The binder in this exercise covers a surface where helix meets beta strand on an ACT domain-containing protein from an unclassified Gemmatimonadota bacterium. Every structure here is a prediction, and every binding outcome is inferred from those structures, not measured.

Target sequence: MKQARTVTVRLEEELLTLGRACGVLRRHNLPIRDFAVVSNGHPGTWKLSCVIEAEDAALKGLVLQINNVIGVRETTVTPSFLSEVS

The starting binder is a nanobody (VHH): QVQLQESGGGLVQAGSSLRLACAATGSFERILESGWYRQAPGKQRGMVAIIYSDGDPIYADSVKGRFTISRDNAKNTVYLQMNSLKPEDTATYYCHALYKTPPPGGYRIRQYWGQGTQVTVSS

Here is the predicted structure of the unmutated complex.
Amino acid sequence: MKQARTVTVRLEEELLTLGRACGVLRRHNLPIRDFAVVSNGHPGTWKLSCVIEAEDAALKGLVLQINNVIGVRETTVTPSFLSEVS
Amino acid sequence: QVQLQESGGGLVQAGSSLRLACAATGSFERILESGWYRQAPGKQRGMVAIIYSDGDPIYADSVKGRFTISRDNAKNTVYLQMNSLKPEDTATYYCHALYKTPPPGGYRIRQYWGQGTQVTVSS
């Protein structure tokens, strides 16, 4: 079942890191809306956010691959996956 | 927050063994995976070994059969046993981990790195 989720990535303030994270997004080719990158009061990092509507397994795979990018600090998905409740 | 601290690096001769340790402290976060990456000067940081939360390991081709990753959950420590060391294994070795932070508010993964420990293998 597809569900829209907000994906938030906190990453080091470095264009190469941002480019690599966007490369992961492109390779997964999931439909993305509300894409934004802001510095928002956290020195040394950027916040990348987007909304993705996808199957849980596909989005979970994307999130894991984003966290293989050196310089990504944290990824949050809201609401959580059903399989992660317990 | 999690902090990762590597130990066990040093200078050894080719053919020798070393055991790296990476102790994790500071958080009640749930581990998803941990492992070791290495970086030689002028090269990209590359995966050496990963151990998943279920204990399943994967290895870079260049270290298969020589290196073994293991985890002691009681000590929150990941080990890399490095046997039959070669000069090409010379690098800074970095501990790496992905942790899942418990709810509320969603699914959250955090990536942590250690400061690195130098391994130098002389011929």

Residues are numbered sequentially along each chain, not by an antibody scheme. CDR1, CDR2 and CDR3 are the binder's variable loops. Each step edits the working design, the best binder so far, and is compared with it.

## Step 1

Do leucines in place of Lys100 and Gly106, both in CDR3, leave predicted affinity intact?

Result: No, predicted affinity drops. Neither the starting binder nor this more hydrophobic variant has a reliable placement on the target, so contacts cannot explain the loss. The working design is unchanged.

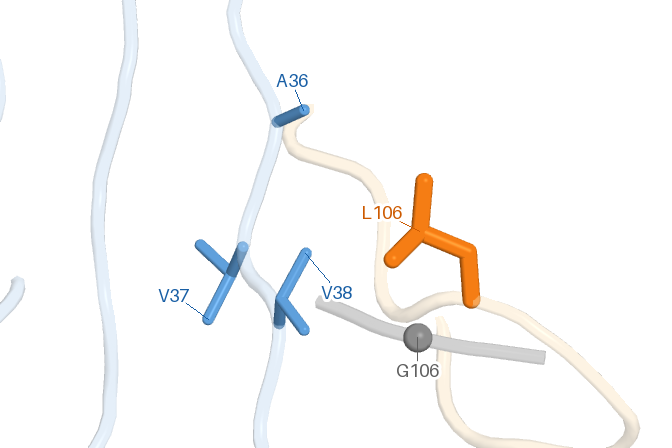
Leucine in place of Gly106 near target Ala36, Val37 and Val38, with the old binder overlaid on the new pose, the old side chain gray, the new orange and the target blue. The close-ups each come from a single predicted structure, whose polar contacts are dashed; only those that persist from model to model count as bonds in the text.

## Step 2

Would isoleucine in place of Leu98 and valine in place of Ile109 hurt the binder's modelled grip?

Result: Yes, they are expected to weaken it. Both CDR3 edits preserve hydrophobic character, but the binding position remains uncertain, leaving the cause unknown. Neither is kept.

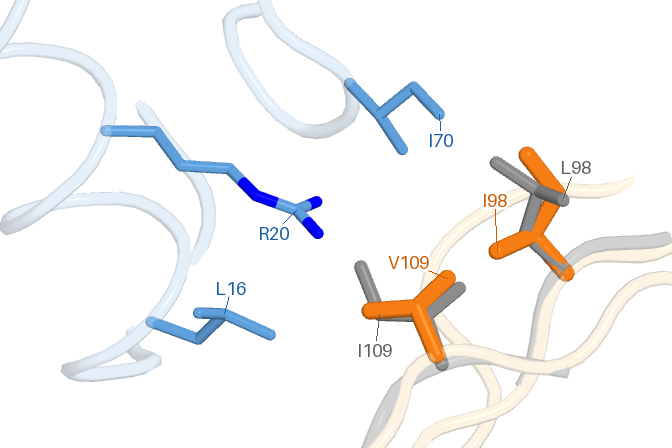
Binder Ile98 and Val109 with target Leu16, Arg20 and Ile70, old binder overlaid.

## Step 3

How would predicted binding shift with glutamate in place of Gly106 and aspartate in place of Tyr107?

Result: It would likely weaken. CDR3 gains negative charge and loses an aromatic ring without finding a dependable fit. The edits are discarded.

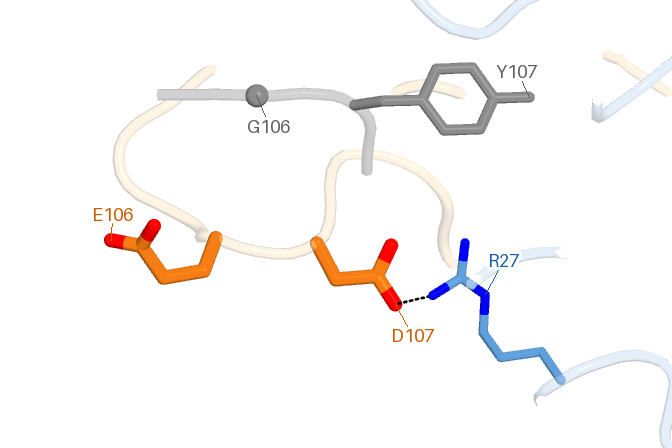
Binder Glu106 and Asp107 with target Arg27, old binder overlaid.

## Step 4

Would passing over lysine in place of Gly105 and threonine in place of Arg110 mean missing a better predicted binder?

Result: No, computed binding declines. The pair moves a positive charge along CDR3, but the complex stays too uncertain to interpret. The starting sequence stands.

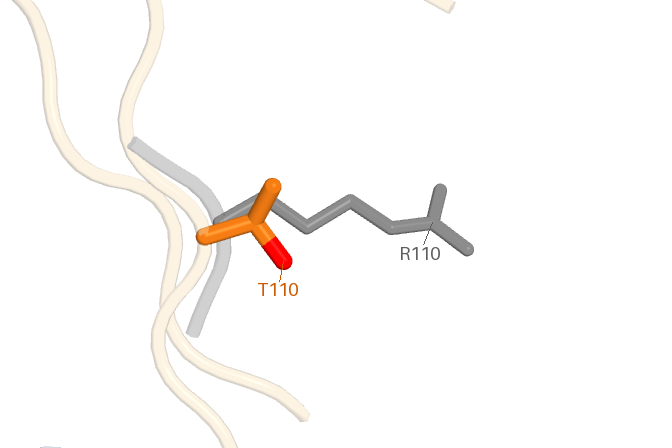
Threonine in place of Arg110, old binder overlaid, with no target residue near enough to draw.

## Step 5

Consider asparagine in place of Leu98, isoleucine in place of Gly106 and methionine in place of Arg108. Do they raise, lower or preserve predicted binding?

Result: They lower predicted binding. Again there is no trustworthy arrangement from which to read a cause, and all three CDR3 edits are dropped.

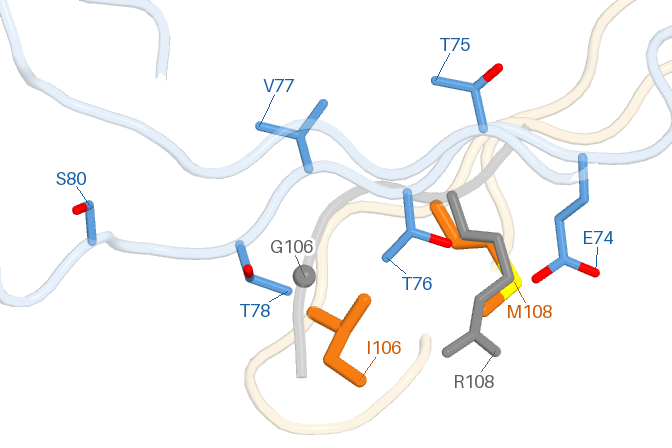
Binder Ile106 and Met108 with target Glu74 through Thr78 and Ser80.

## Step 6

Does modelled affinity survive leucine in place of Gly106 and threonine in place of Tyr107?

Result: No, modelled affinity falls. Replacing glycine restricts a loop's flexibility, but with the placement unresolved, its role here is unknown. The pair is set aside.

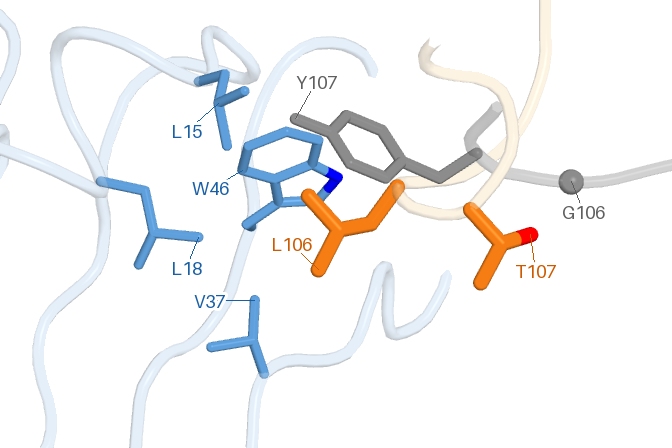
Binder Leu106 and Thr107 with target Leu15, Leu18, Val37 and Trp46, old binder overlaid.

## Step 7

Would threonine in place of Gly106 and leucine in place of Arg108 hurt the predicted grip?

Result: Yes, binding is expected to weaken. CDR3 sheds a positive charge, yet still has no convincing site on the target. The working design remains the starting binder.

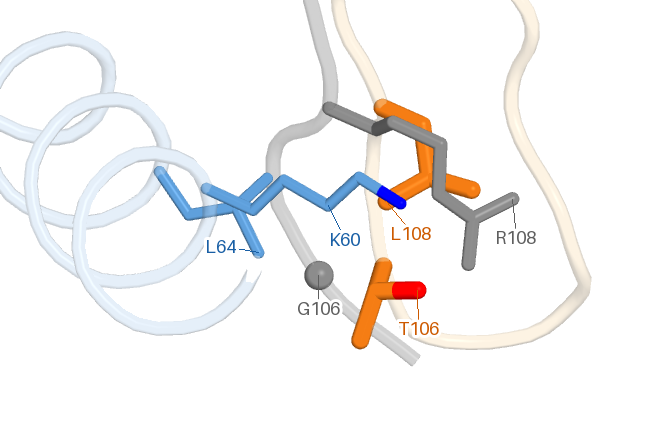
Binder Thr106 and Leu108 with target Lys60 and Leu64, old binder overlaid.

## Step 8

How would computed binding shift with glutamate in place of Lys100 and threonine in place of Arg108?

Result: It is predicted to strengthen greatly. The binder now takes a well-defined position. Glu100 forms a salt bridge with Lys60 on the target's helix, where the old lysine would presumably have met repulsion. Thr108 rests against Glu74 and Thr76 on the target's strand and hydrogen-bonds to Thr76. Opposite charges and a compact polar side chain plausibly suit these spots, although the two edits cannot be credited separately. Both enter the working design.

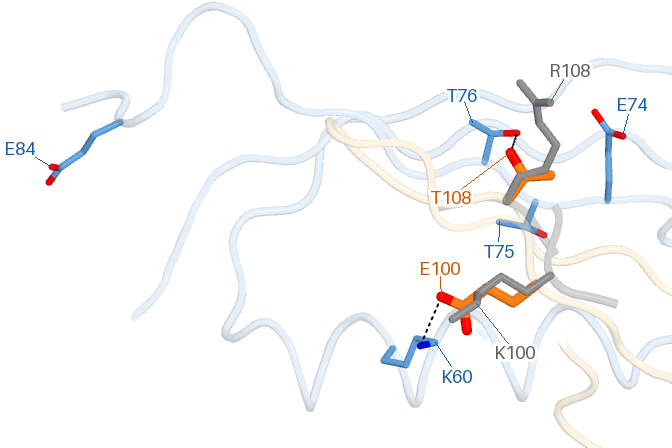
Binder Glu100 and Thr108 with target Lys60, Glu74, Thr75 and Thr76.

## Step 9

Would skipping leucine in place of Pro103 and valine in place of Ile109 mean missing a better predicted binder?

Result: Yes, the pair is predicted to bind better. Pro103 had no lasting contact, while Leu103 grazes target Thr76, Val77 and Thr78. Val109 gives up isoleucine's contacts with target Lys60 and Leu64 but keeps Val63, Asn67 and the backbone hydrogen bond to Thr75. Binder Tyr107 now meets target Val63, though binder Arg30 comes near the like-charged target Lys60. The smaller valine may let CDR3 settle more comfortably between helix and strand. Both edits are kept.

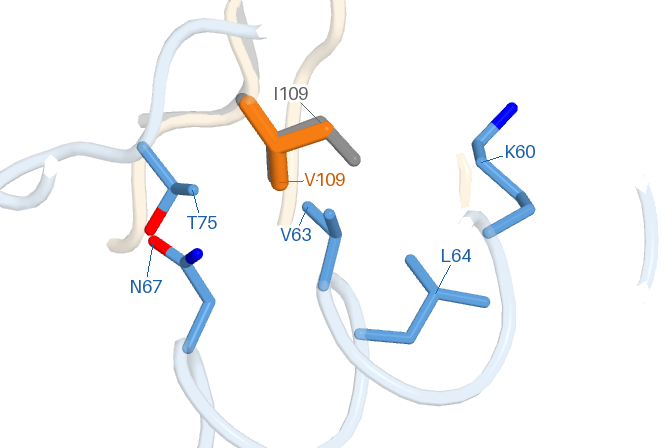
Valine in place of Ile109 with target Lys60, Val63, Leu64, Asn67 and Thr75.

## Step 10

Consider glutamine in place of Leu32, in CDR1, and glycine in place of Leu98. Do they raise, lower or preserve modelled binding?

Result: They lower modelled binding. Gln32 lies against target Leu64, which Leu32 only brushed, but Gly98 loses leucine's contacts with target Leu64 and Asn67. Binder Val109 also leaves target Val63, and binder Gln111 rearranges its hydrogen bonds. Removing the side chain at 98 probably leaves the helix poorly covered. Neither edit stays.

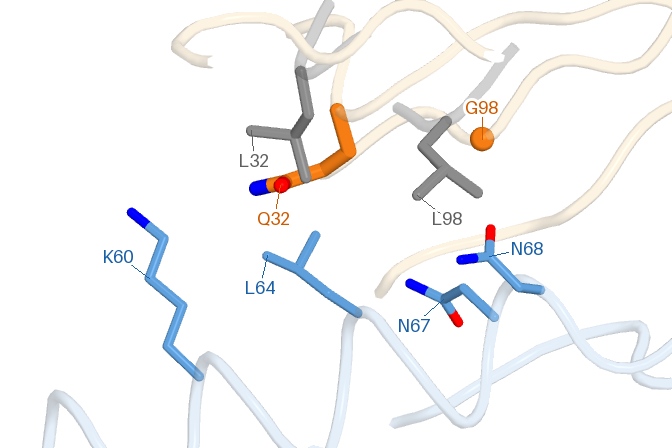
Binder Gln32 and Gly98 with target Lys60, Leu64, Asn67 and Asn68.

## Step 11

Do isoleucine in place of Leu98 and proline in place of Gln111 leave predicted affinity intact?

Result: Predicted affinity actually increases. Ile98 covers target Leu64 and Asn67 as leucine did. Pro111 sits against target Asn67 and Arg73, giving up glutamine's hydrogen bonds to the backbone of Asn67, Val69, Val72 and Arg73. Elsewhere, binder Tyr37 hydrogen-bonds to target Asn68, binder His96 engages Asn68 and the Asn67 backbone, and binder Tyr107 leaves target Val63. A stiffer loop and these new contacts may outweigh the lost bonds. Both edits carry forward, so Ile98 and Val109, rejected together in step 2, now belong to the working design: context matters.

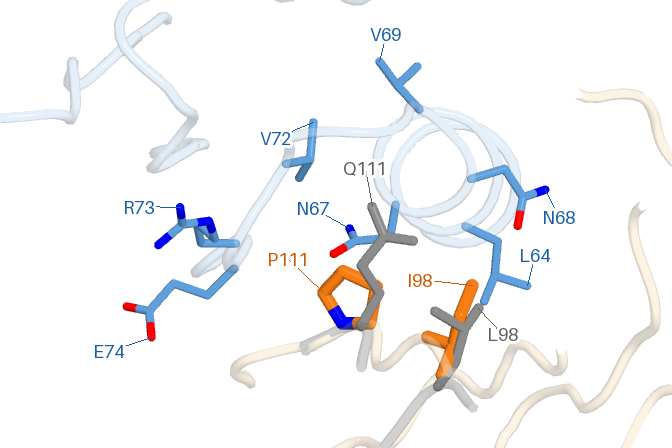
Binder Ile98 and Pro111 with target Leu64, Asn67, Asn68 and Arg73.

## Step 12

Would lysine in place of Arg30, in CDR1, and histidine in place of Ile98 hurt the computed grip?

Result: Yes, predicted binding weakens sharply. Lys30 makes no persistent contact, easing the like-charge encounter with target Lys60. His98 still touches target Leu64 and Asn67, but binder Tyr37 loses its hydrogen bond to target Asn68 and binder His96 changes its contacts. A flat, polar ring may suit Leu64 less well than an aliphatic side chain. The edits are rejected.

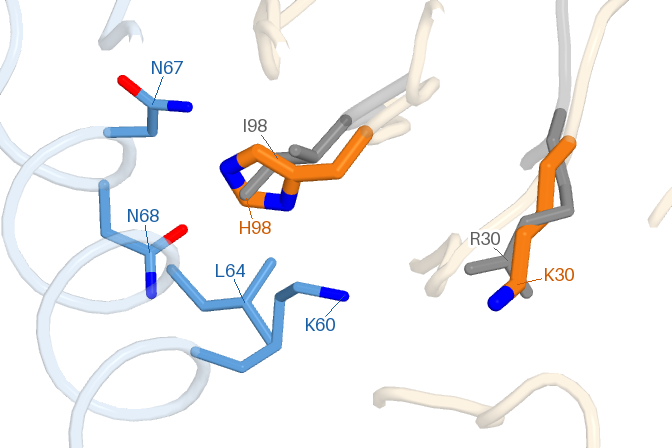
Binder Lys30 and His98 with target Lys60, Leu64, Asn67 and Asn68.

## Step 13

How would modelled binding shift with phenylalanine in place of Leu32 and isoleucine in place of Pro111?

Result: It would likely weaken a great deal. Leu32 had rested on target Leu64, and Pro111 on target Asn67 and Arg73, but the variant can no longer be placed reliably. Extra bulk at 32 or lost rigidity at 111 could be responsible. The working design keeps Leu32 and Pro111.

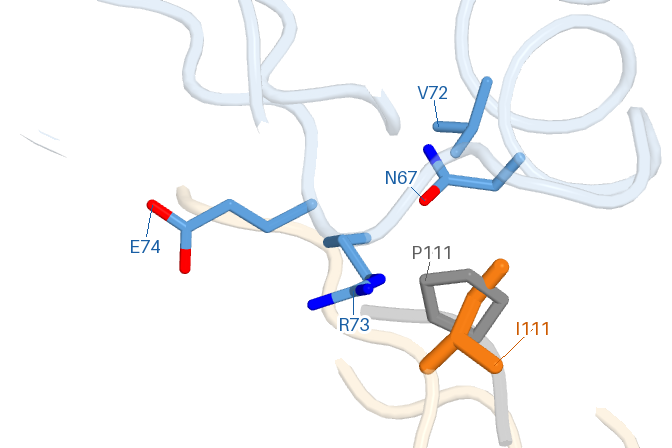
Isoleucine in place of Pro111 with target Asn67, Val72, Arg73 and Glu74.

## Step 14

Would leaving out leucine in place of Ile98 and serine in place of Gly106 mean missing a better predicted binder?

Result: No, predicted binding declines. Leu98 meets the same target residues as isoleucine, Leu64 and Asn67. Ser106 lies against target Thr78, whereas glycine only skimmed Val77. These contacts do not explain the decline, and both edits are dropped.

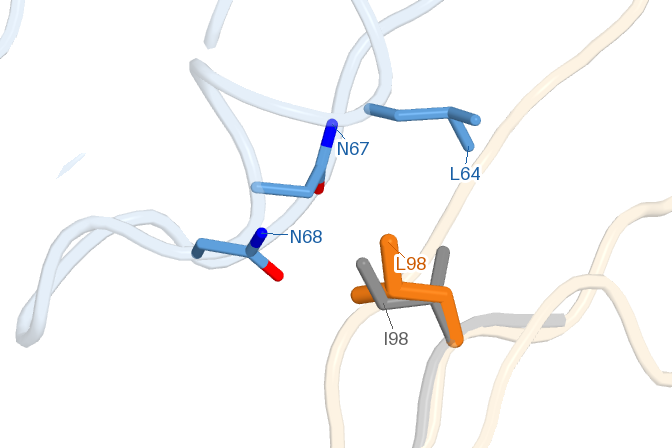
Leucine in place of Ile98 with target Leu64, Asn67 and Asn68.

## Step 15

Consider aspartate in place of Glu29, glutamine in place of Glu33 and asparagine in place of Thr108. Do they raise, lower or preserve computed binding?

Result: They raise computed binding. In CDR1, position 29 has no stable contact before or after. Glu33 only grazed target Leu64 and Asn68, while Gln33 presses against the first and hydrogen-bonds to the second. Asn108 keeps threonine's contacts and adds hydrogen bonds to target Glu74 and the Thr75 backbone. Neutral amides both donate and accept hydrogen bonds, which probably suits these polar partners.

Binder Gln44 also bonds to target Arg20, and binder Ile98 reaches target Asn68. On the other hand, binder His96 loses its bond to the target's Asn67 backbone, and binder Arg110 nears the like-charged target Arg10. All three edits are kept.

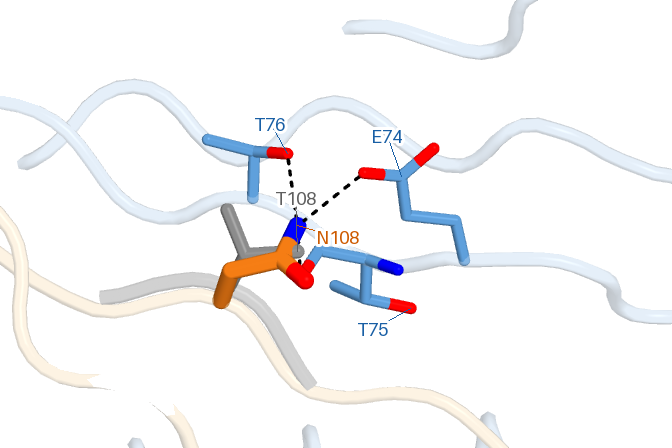
Asparagine in place of Thr108 with target Glu74, Thr75 and Thr76.

## Step 16

Do aspartate in place of His96, in CDR3, and isoleucine in place of Val109 leave modelled affinity intact?

Result: No, modelled affinity drops steeply. Asp96 loses histidine's light contact with target Asn67 and Asn68. Ile109 retains valine's contacts and adds target Lys60, but binder Gln44, Tyr52 and Ile98 lose hold of target Arg20, Leu64 and Asn68, respectively. The larger side chain may nudge the binder out of position, which would fit step 9, though the new charge could also be at fault. Neither edit is adopted.

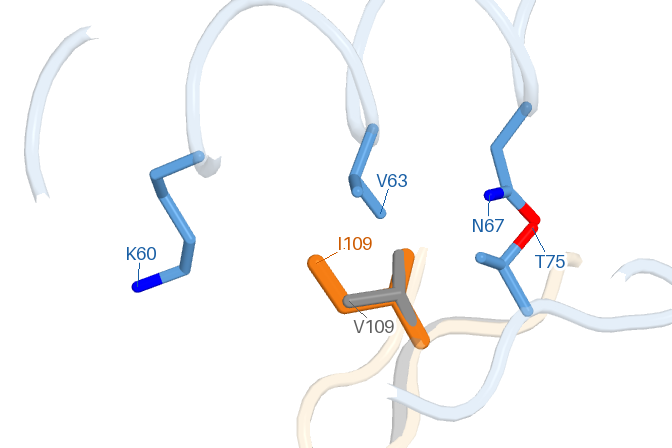
Isoleucine in place of Val109 with target Lys60, Val63, Asn67 and Thr75.

## Step 17

Would tryptophan in place of Leu32, arginine in place of Gly105 and serine in place of Tyr107 hurt the predicted grip?

Result: Yes, binding is expected to weaken. Trp32 extends from target Leu64 to Lys60 and Val63, while Arg105, like glycine, only skims the target's strand. Ser107 keeps the backbone hydrogen bond to target Val77 but loses tyrosine's packing against Lys60 and Val77. Binder Glu100 loses its salt bridge, and binder Ile98 leaves target Leu64 and Asn68. Tryptophan's wider reach apparently cannot repay these losses. The working design is unchanged.

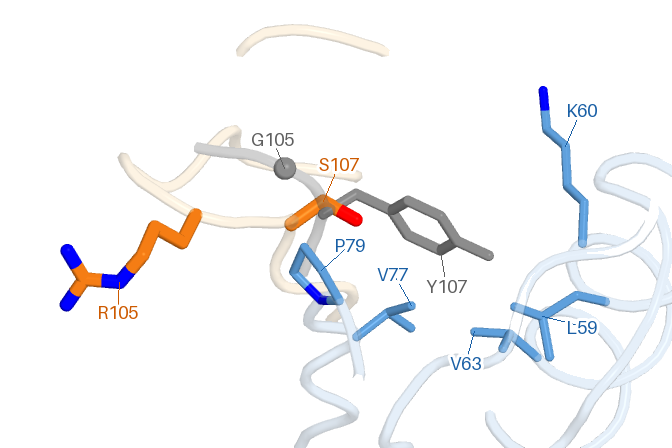
Binder Arg105 and Ser107 with target Leu59, Lys60, Val63, Val77 and Pro79.

## Step 18

How would computed binding shift with tryptophan in place of Tyr52, in CDR2, and histidine in place of Ile98?

Result: It is predicted to weaken greatly. Trp52 contacts target Leu64 as tyrosine did. His98 stays against target Leu64 and Asn67 and hydrogen-bonds to Asn68, but binder Gln33 loses both Leu64 and Asn68. The larger rings may crowd it out. As in step 12, histidine at 98 accompanies a large predicted loss, though it is never tested alone. Both edits are rejected.

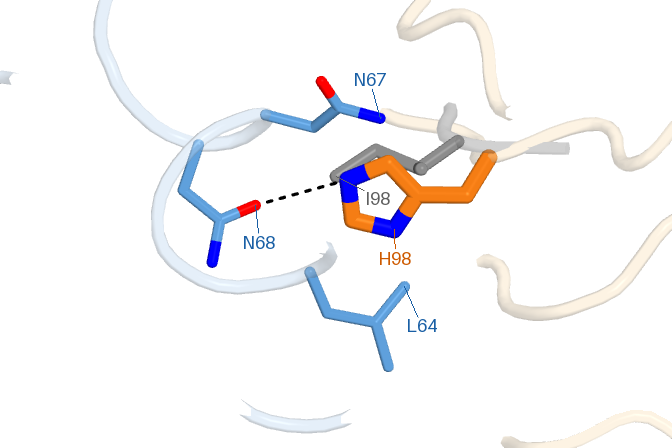
Histidine in place of Ile98 with target Leu64, Asn67 and Asn68.

## What the target wants

The best design is the working design from step 15, which has a confidently modelled interface and is predicted to bind far better than the start: QVQLQESGGGLVQAGSSLRLACAATGSFDRILQSGWYRQAPGKQRGMVAIIYSDGDPIYADSVKGRFTISRDNAKNTVYLQMNSLKPEDTATYYCHAIYETPLPGGYNVRPYWGQGTQVTVSS

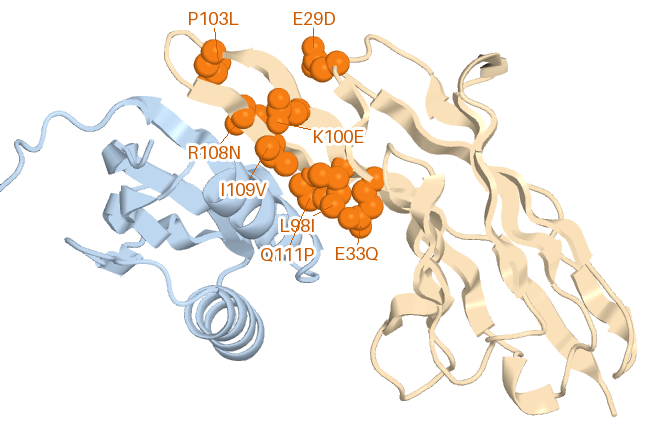
The whole final complex, target pale blue and binder pale orange, with side chains that differ from the start as orange spheres.

Along the target's strand, the predictions favor backbone pairing: binder Tyr107 with target Val77, and binder Val109 with target Thr75. They favor an aromatic ring at 107, a small polar residue at 108 to bond with target Glu74 and Thr76, a compact valine at 109 against target Val63 and Asn67, and proline at 111 beside target Arg73.

On the helix, they favor a negative charge at binder position 100 opposite target Lys60, with binder Leu32, Tyr52 and Ile98 covering target Leu64. Binder Gln33 and Tyr37 supply hydrogen bonds to target Asn68. The binder's framework also takes part, with Tyr37, Arg45 and Trp113 against target Ile70, and Gln44 bonded to target Arg20.

The predictions argue against glycine or histidine at binder position 98, large rings at 32, aspartate at 96 combined with isoleucine at 109, and giving up Tyr107 or Pro111. Every step changes several residues, so these preferences remain inferences about combinations.